# Mutations in a minibinder against a *Paraoerskovia marina* anti-anti-sigma factor

Target sequence: MKRVHYLGSRPGIVLREREGESVVELWGEIDISLRAEAGEVMSDAVERGLPVVLDTRKVAFMDSTGIAFLVQFVTLGRERGFSVALPDPPAAVVDVLEIVGVQGLFATGPRVIRRQSA

Starting binder sequence: SSREERRRESRERLRRLREAAGRGGEEWVEEALRFLEPGVEAFGIPPDQREILEAVVRHYAERAQ

Structure prediction before any mutation:
Amino acid sequence: MKRVHYLGSRPGIVLREREGESVVELWGEIDISLRAEAGEVMSDAVERGLPVVLDTRKVAFMDSTGIAFLVQFVTLGRERGFSVALPDPPAAVVDVLEIVGVQGLFATGPRVIRRQSA
Amino acid sequence: SSREERRRESRERLRRLREAAGRGGEEWVEEALRFLEPGVEAFGIPPDQREILEAVVRHYAERAQ
Repeated sequence: MKRVHYLGSRPGIVLREREGESVVELWGEIDISLRAEAGEVMSDAVERGLPVVLDTRKVAFMDSTGIAFLVQFVTLGRERGFSVALPDPPAAVVDVLEIVGVQGLFATGPRVIRRQSA
Repeated sequence: SSREERRRESRERLRRLREAAGRGGEEWVEEALRFLEPGVEAFGIPPDQREILEAVVRHYAERAQ
């Protein structure tokens, strides 16, 4: 089924600077066509080093590219020492995160998981 | 290919992953990493970050069993 909550909209990924945090907004259909935007946002977020909020509430569809982006963001946050939150993800995002087995990365509460013993 | 075709292919990959998840164990971990591989390649994720990603996937897959 085609995406119905956005007519005429182009999908996107942007970083919005907020006081004390970086809000990464994603919307529409997230696929490889957004690779450049994803890379820039990720680089900018790393440079800022502030808590990241992944706002996916307007995402209509996400393929492996989009999921890899979300998971990589959390992974980088753990590596570089900034928190990453994914508040109120839509079903299109939750379903894929669950079946990939990484939904626990985005559970409520502190998301940084210490398993760097290896 | 068209956007609709890419979406269909993504849904097929998800179906395979869902079947592997039903069986669990290493098969699930392998299919999850395989599912993520196109995105990892698309972003050019460095090797050290890929190792962290793999460790995270394995950690949560083990807890889900």

All structures and binding outcomes described here were computed by a model, not measured.

## Step 1: Arg18→Ser

Binder Arg18, in helix 1, packed against target Ile99. Its replacement with serine was predicted to leave binding essentially unchanged and was not kept. Ser18 only grazed Ile99, suggesting that a long side chain was dispensable here.

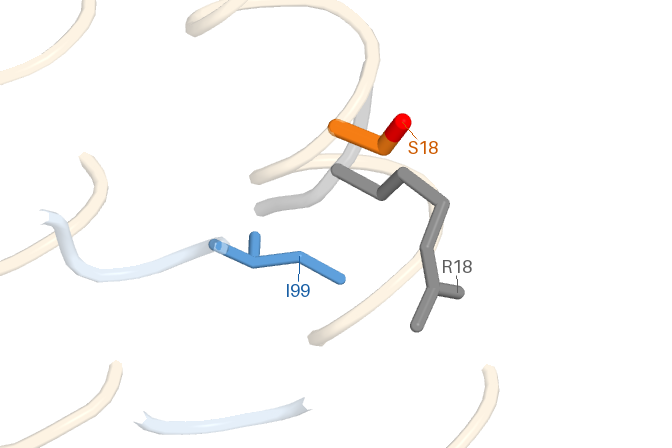
Arg18→Ser beside target Ile99, with the old side chain in gray, the new one in orange and target residues in blue. The close-ups each come from a single predicted structure, whose polar contacts are dashed; some don't hold up in repeat predictions, and the text doesn't count them.

## Step 2: Arg6→Tyr/Phe35→Asn

Binder Arg6 (helix 1) had no stable contact, while Phe35 (helix 2) lay against target Ser64, Val96 and Val100. The calculation neither favored nor disfavored the pair, and the parent sequence was retained. The variant could not be placed reliably, so this was weak evidence that either mutation was tolerated.

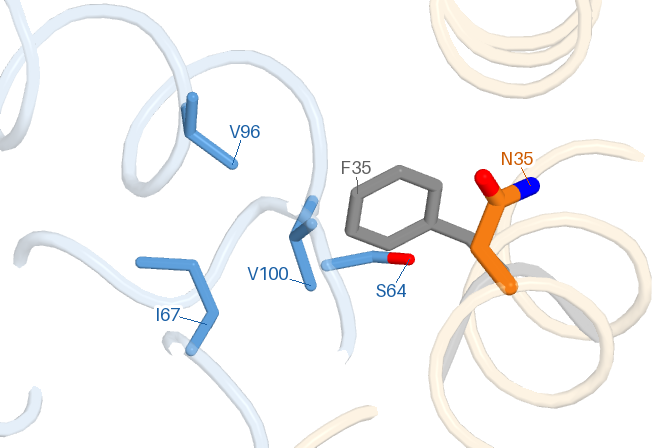
Phe35→Asn with target Ser64, Ile67, Val96 and Val100.

## Step 3: Ser10→Thr/Tyr60→His

Binder Ser10 (helix 1) brushed target Phe61 and Asp63. Binder Tyr60 (helix 3) packed on target Gly104 and Leu105 and hydrogen-bonded to the Gly104 backbone. Together the mutations were predicted to improve binding greatly, and the variant became the parent sequence.

Thr10 now packed against Phe61 and Asp63, and His60 rested on target Gly101. Threonine's extra methyl group may have filled a gap, and the smaller histidine ring may have suited the exposed backbone at Gly101, but their contributions were not separated.

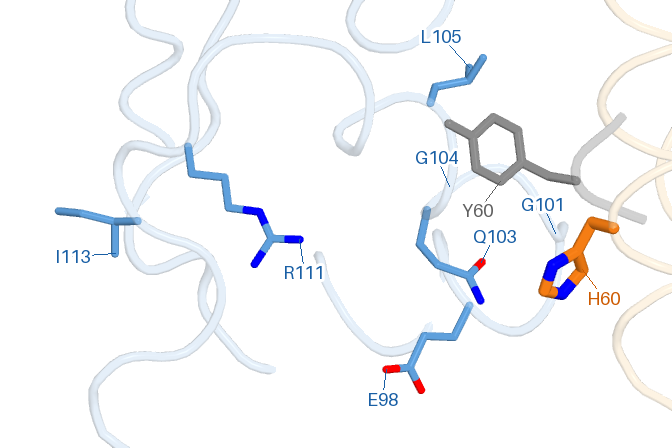
Tyr60→His with target Glu98, Gly101, Gly104 and Leu105.

## Step 4: Leu53→Met

In helix 3, binder Leu53 contacted target Val71. Methionine was expected to make little difference to affinity and was not adopted. It kept the Val71 contact, consistent with either nonpolar side chain serving here.

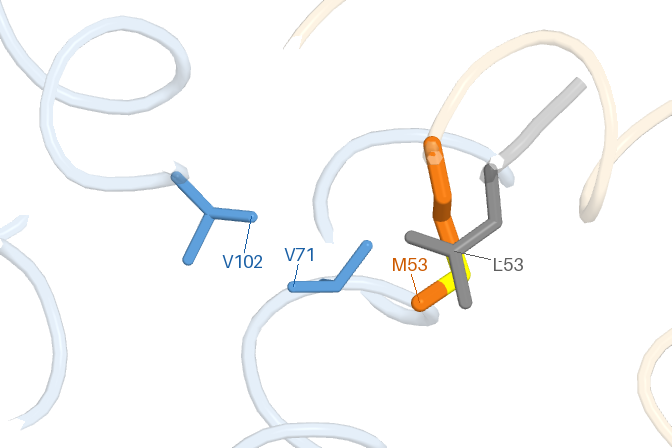
Leu53→Met with target Val71 and Val102.

## Step 5: Pro38→Asp

Binder Pro38, in helix 2, lightly touched target Ser64. The calculation disfavored aspartate. Asp38 found no lasting partner, and the backbone hydrogen bond from binder Gly39 to Ser64 disappeared. Proline may have held this stretch in a shape suited to that bond.

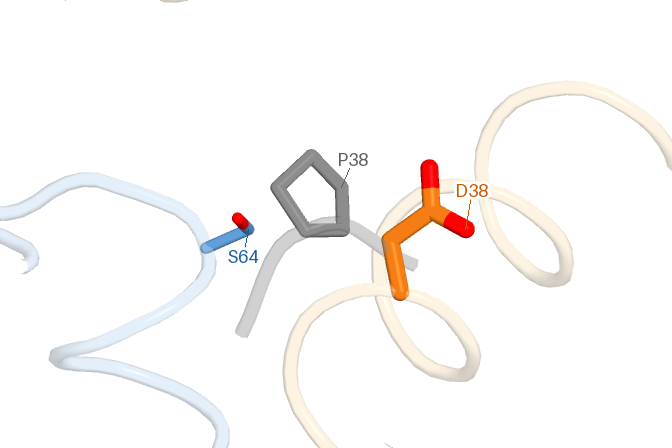
Pro38→Asp beside target Ser64.

## Step 6: Val56→Asn/His60→Gln

On binder helix 3, Val56 packed against target Leu105 and His60 against target Gly101. The double mutation was expected to reduce affinity. Both contacts persisted, and Asn56 added a hydrogen bond to the Gly101 backbone, so the contacts alone did not explain the result. Placing a polar amide against leucine may have carried a cost.

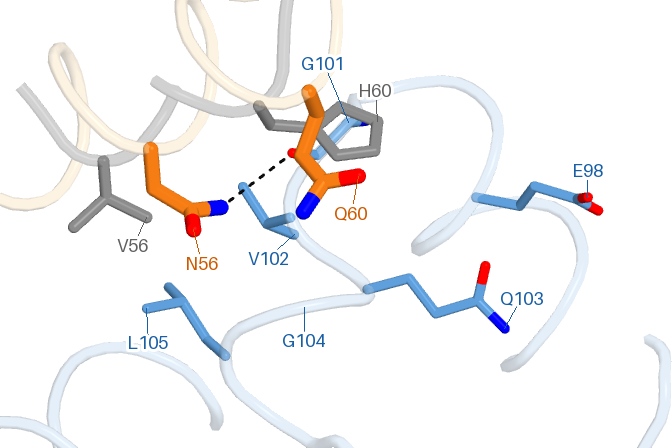
Val56→Asn/His60→Gln with target Gly101 and Leu105.

## Step 7: Arg18→Pro/Leu53→Met

Binder Arg18 and Leu53 contacted target Ile99 and Val71, respectively. This combination was predicted to impair binding severely, and it gave no reliable bound structure. Because Leu53→Met alone had been neutral, proline was the likely cause. It lacks a backbone amide hydrogen and probably disrupted helix 1.

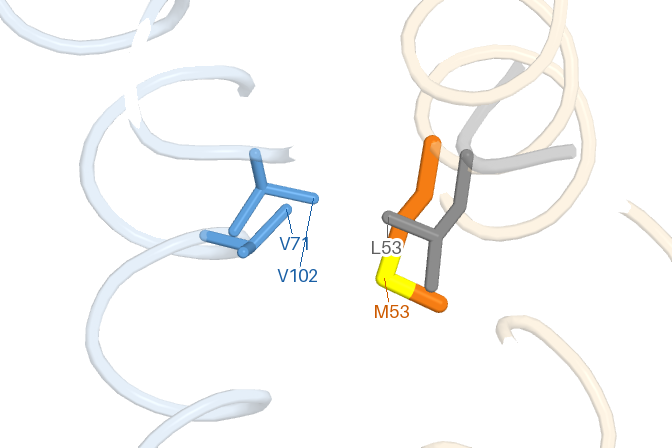
Leu53→Met with target Val71 and Val102.

## Step 8: Phe35→Gln

Binder Phe35 covered target Ser64, Val96 and Val100. Glutamine was strongly disfavored by the calculation, and the binder's position became uncertain. A polar amide was probably a poor substitute for a ring on this largely nonpolar patch. The asparagine variant in step 2 had also lacked a dependable structure, but it was compared with a parent predicted to be much weaker.

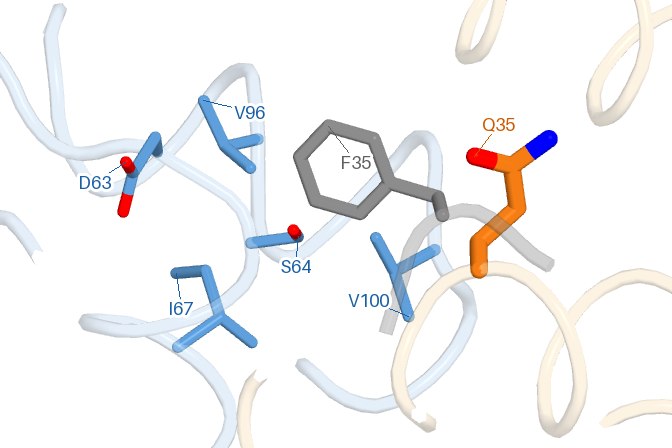
Phe35→Gln with target Ser64, Ile67, Val96 and Val100.

## Step 9: Thr10→Gln/Phe43→Arg

Binder Thr10 lay against target Phe61 and Asp63, and binder Phe43 (helix 2) against target Ala38, Thr65 and Phe69. The mutations were expected to reduce affinity sharply, and no trustworthy complex emerged. Putting a charge in the mostly hydrophobic site of Phe43 was a plausible cause, although Gln10 may also have contributed.

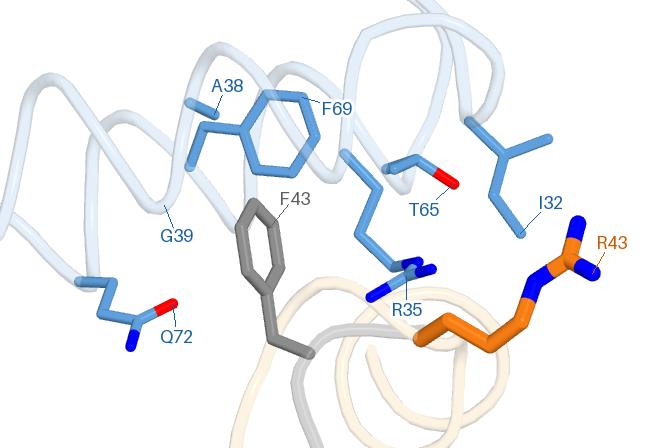
Phe43→Arg with target Ala38, Thr65, Phe69 and Gln72.

## Step 10: Arg6→Gly/Ala21→Asn

In the parent sequence, Arg6 now formed a salt bridge with target Asp31 and packed on target Ile32. Binder Ala21 (helix 1) touched target Ile99. The pair was predicted to impair binding.

Neither new residue held a contact, and binder Trp28 lost its hydrogen bond to the Ile99 backbone. The missing salt bridge, glycine's weak helix preference or a polar group beside Ile99 could each have been responsible.

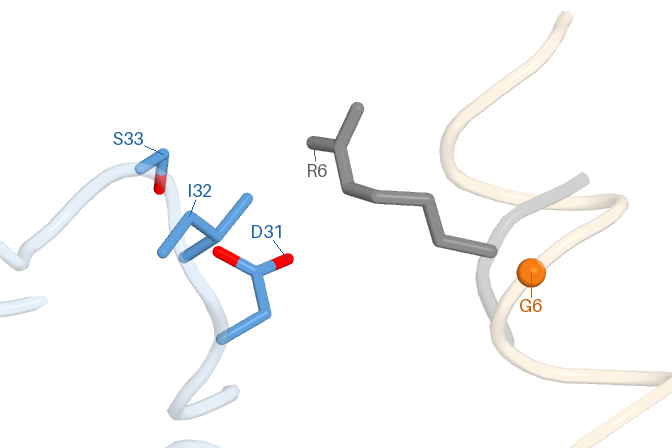
Arg6→Gly with target Asp31, Ile32 and Ser33.

## Step 11: Arg3→Gln/Ala21→Glu

Binder Arg3 (helix 1) also formed a salt bridge with target Asp31, while binder Ala21 sat against target Ile99. The calculation heavily disfavored this variant. Gln3 merely skimmed target Ser33, and Glu21 had no steady partner. As in step 10, a salt bridge and a small nonpolar contact were lost together, and either may have mattered.

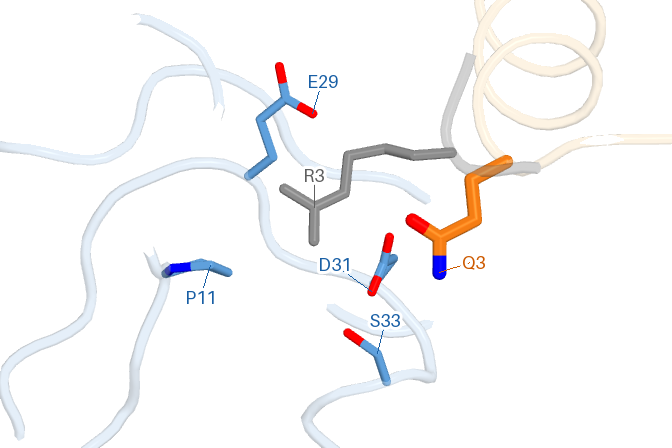
Arg3→Gln with target Glu29, Asp31 and Ser33.

## Step 12: Ile45→Lys

Binder Ile45, in the loop between helices 2 and 3, packed against target Gln72. Lysine was expected to reduce affinity. It made only marginal contact with Gln72, binder Phe43 shifted from target Thr65 toward Gln72, and the hydrogen bond between binder Gly39 and target Ser64 was lost. A flexible, charged side chain apparently anchored the loop less well.

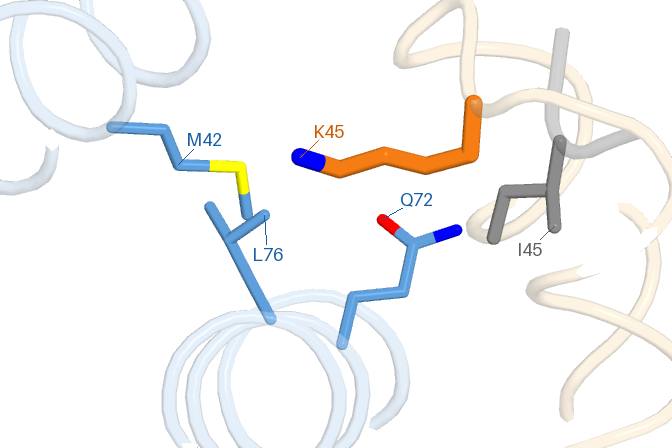
Ile45→Lys with target Met42, Gln72 and Leu76.

## Step 13: Phe35→Leu

Leucine replaced binder Phe35, which rested on target Ser64, Val96 and Val100. Binding was predicted to be greatly impaired, and the complex could not be modelled with confidence. Since leucine is also nonpolar, hydrophobicity alone seemed insufficient at this position.

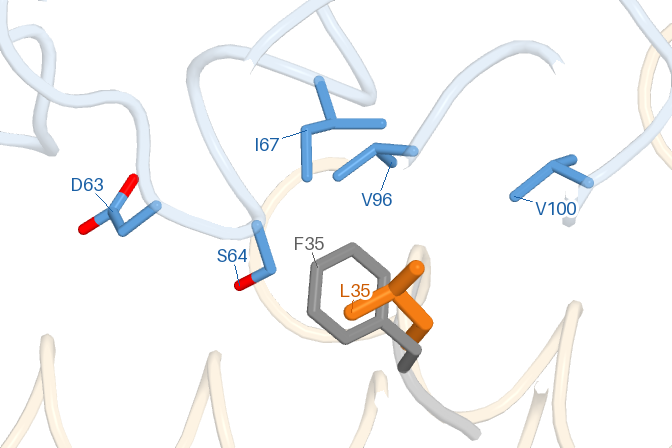
Phe35→Leu with target Ser64, Ile67, Val96 and Val100.

## Step 14: Arg6→Val/Gln49→Glu

Binder Arg6 engaged target Asp31 and Ile32, and binder Gln49 (helix 3) lay at the fringe of target Gln72, Leu76 and Glu79. The pair was disfavored by the calculation. Val6 packed on target Asp63 but could form no salt bridge, and Glu49 kept no contact, perhaps because Glu79 repelled it. Both mutations made the binder more negative near acidic target residues.

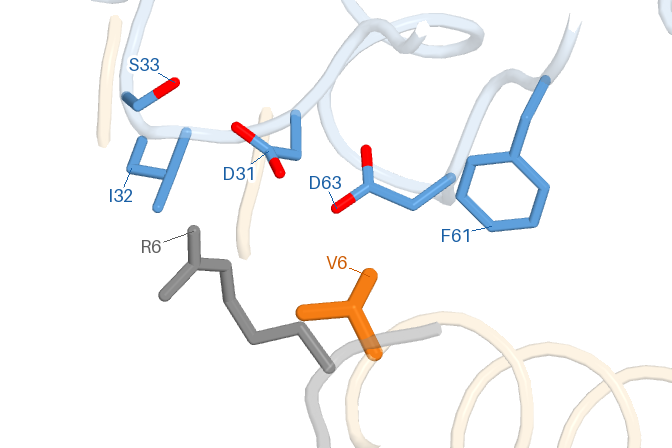
Arg6→Val with target Asp31, Ile32 and Asp63.

## Step 15: His60→Leu

Binder His60 lay against target Gly101. With leucine, affinity was expected to fall steeply, and no reliable binding mode was found. Leucine cannot hydrogen-bond to exposed backbone through its side chain, which may explain the result. Polarity alone was probably not the whole requirement, as the starting tyrosine and the glutamine of step 6 also belonged to designs predicted to be weaker.

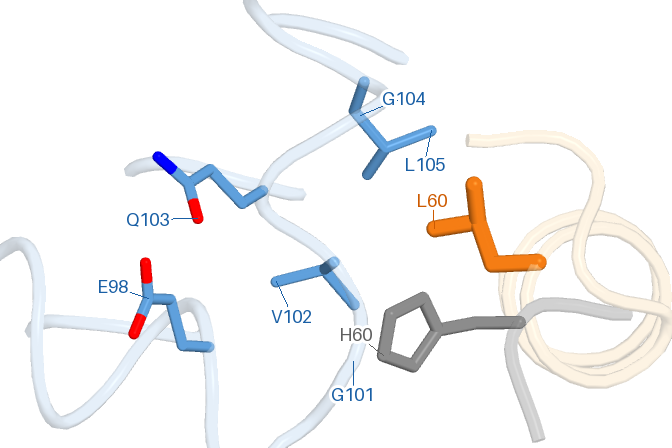
His60→Leu with target Glu98, Gly101 and Leu105.

## Step 16: Phe35→Met

Methionine was introduced at binder Phe35, over target Ser64, Val96 and Val100. The mutation was predicted to impair binding markedly and left the binder's placement unresolved. Taken with glutamine and leucine, this suggested that the patch needed the broad, rigid face of an aromatic ring.

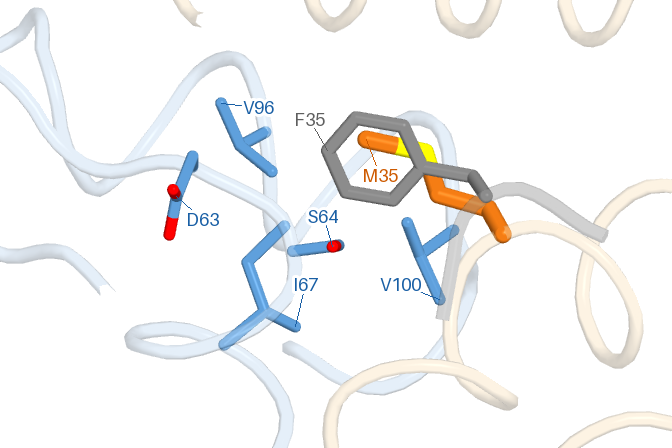
Phe35→Met with target Ser64, Ile67, Val96 and Val100.

## Step 17: Ile45→Phe

Binder Ile45 reached only target Gln72. Phenylalanine was expected to enhance affinity substantially, and this variant became the parent sequence.

Phe45 spread across target Ala68, Val71 and Gln72. Binder Phe35 gained a contact with target Ile67, while binder Leu53 lost its contact with Val71. The ring probably covered nonpolar helix surface that neither isoleucine nor lysine had reached.

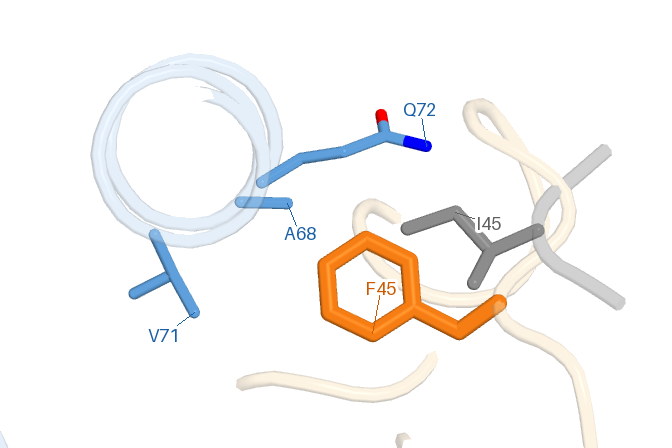
Ile45→Phe with target Ala68, Val71 and Gln72.

## Step 18: Leu17→Ile/Phe43→Leu

Binder Leu17 (helix 1) packed on target Ile99 and Val100. Binder Phe43 sat among target Ala38, Met42, Thr65, Ala68, Phe69 and Gln72, with a backbone hydrogen bond to Gln72. The calculation strongly disfavored the pair.

Ile17 no longer reached Val100. Leu43 gained target Arg35 but lost Ala38, Met42, Thr65 and the hydrogen bond. Both mutations preserved hydrophobicity, so poorer shape matching was the likely explanation.

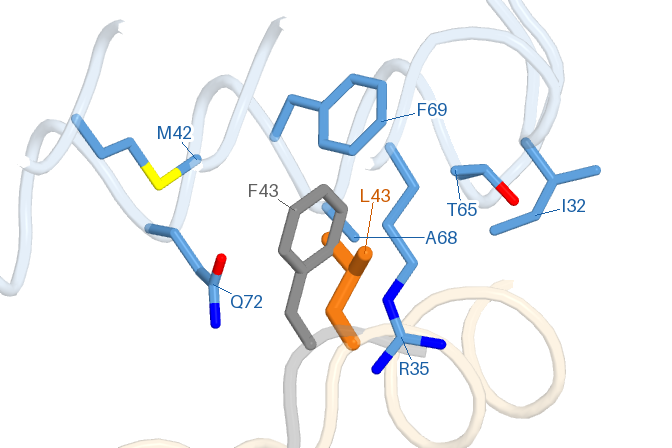
Phe43→Leu with target Arg35, Met42, Thr65, Ala68, Phe69 and Gln72.

## Step 19: Leu17→Ile/Ile52→Val

Binder Leu17 bridged target Ile99 and Val100, whereas binder Ile52 (helix 3) had no persistent target contact. These mutations were predicted to impair binding greatly.

Ile17 again missed Val100, and Val52 stayed away from the target. As in step 18, binder Ala21 lost target Ile99 and binder Phe35 lost target Ile67. The recurrence implicated isoleucine's branching near the backbone, although Val52 could have altered the binder's own packing.

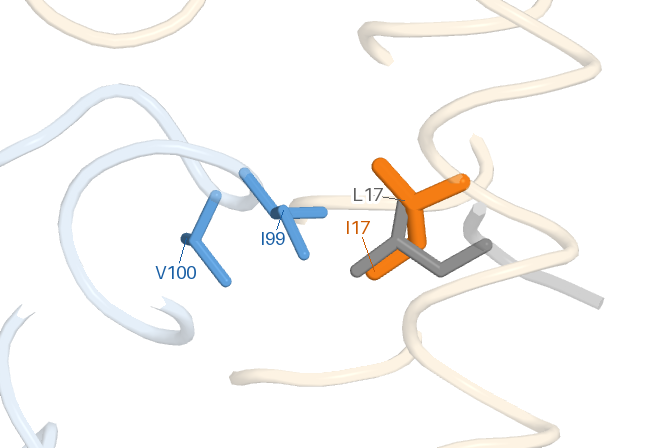
Leu17→Ile with target Ile99 and Val100.

## Final design and target preferences

The best design came from step 17 and carried Ser10→Thr/Ile45→Phe/Tyr60→His. It was predicted to bind far better than the starting sequence, with a confidently modelled interface.

Final binder sequence: SSREERRRETRERLRRLREAAGRGGEEWVEEALRFLEPGVEAFGFPPDQREILEAVVRHHAERAQ

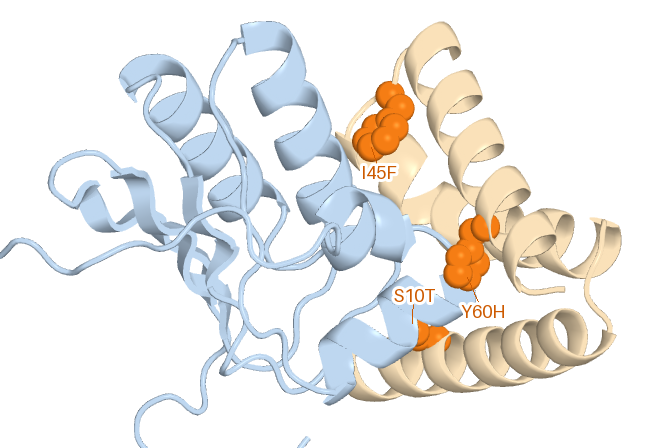
The final complex, with the target in pale blue, the binder in pale orange and the mutated side chains as orange spheres.

The predictions favored a nonpolar core built on the binder's phenylalanines: Phe35 over target Ser64, Ile67, Val96 and Val100; Phe43 among target Met42, Thr65 and Phe69; and Phe45 across target Ala68, Val71 and Gln72. Single mutations supported Phe35 and Phe45, while Phe43 was changed only in pairs. Paired mutations also pointed to binder Leu17 and a small Ala21 at target Ile99 and Val100, and to binder Val56 at target Leu105.

Around this core, the preferred designs placed binder Arg3 and Arg6 against target Asp31, and Thr10 against target Phe61 and Asp63. Binder Pro38 preceded the Gly39 hydrogen bond to target Ser64, and binder His60 lay on target Gly101, hydrogen-bonded to the Glu98 backbone in the final model. Serine at binder position 18 and methionine at 53 were tolerated in earlier parents.

The calculations argued against replacing the core rings with aliphatic or polar side chains, against aspartate at binder position 38 and against leucine at 60. Less directly, they disfavored proline within helix 1, isoleucine at 17, polar residues at 21 and loss of positive charge near the target's acidic residues.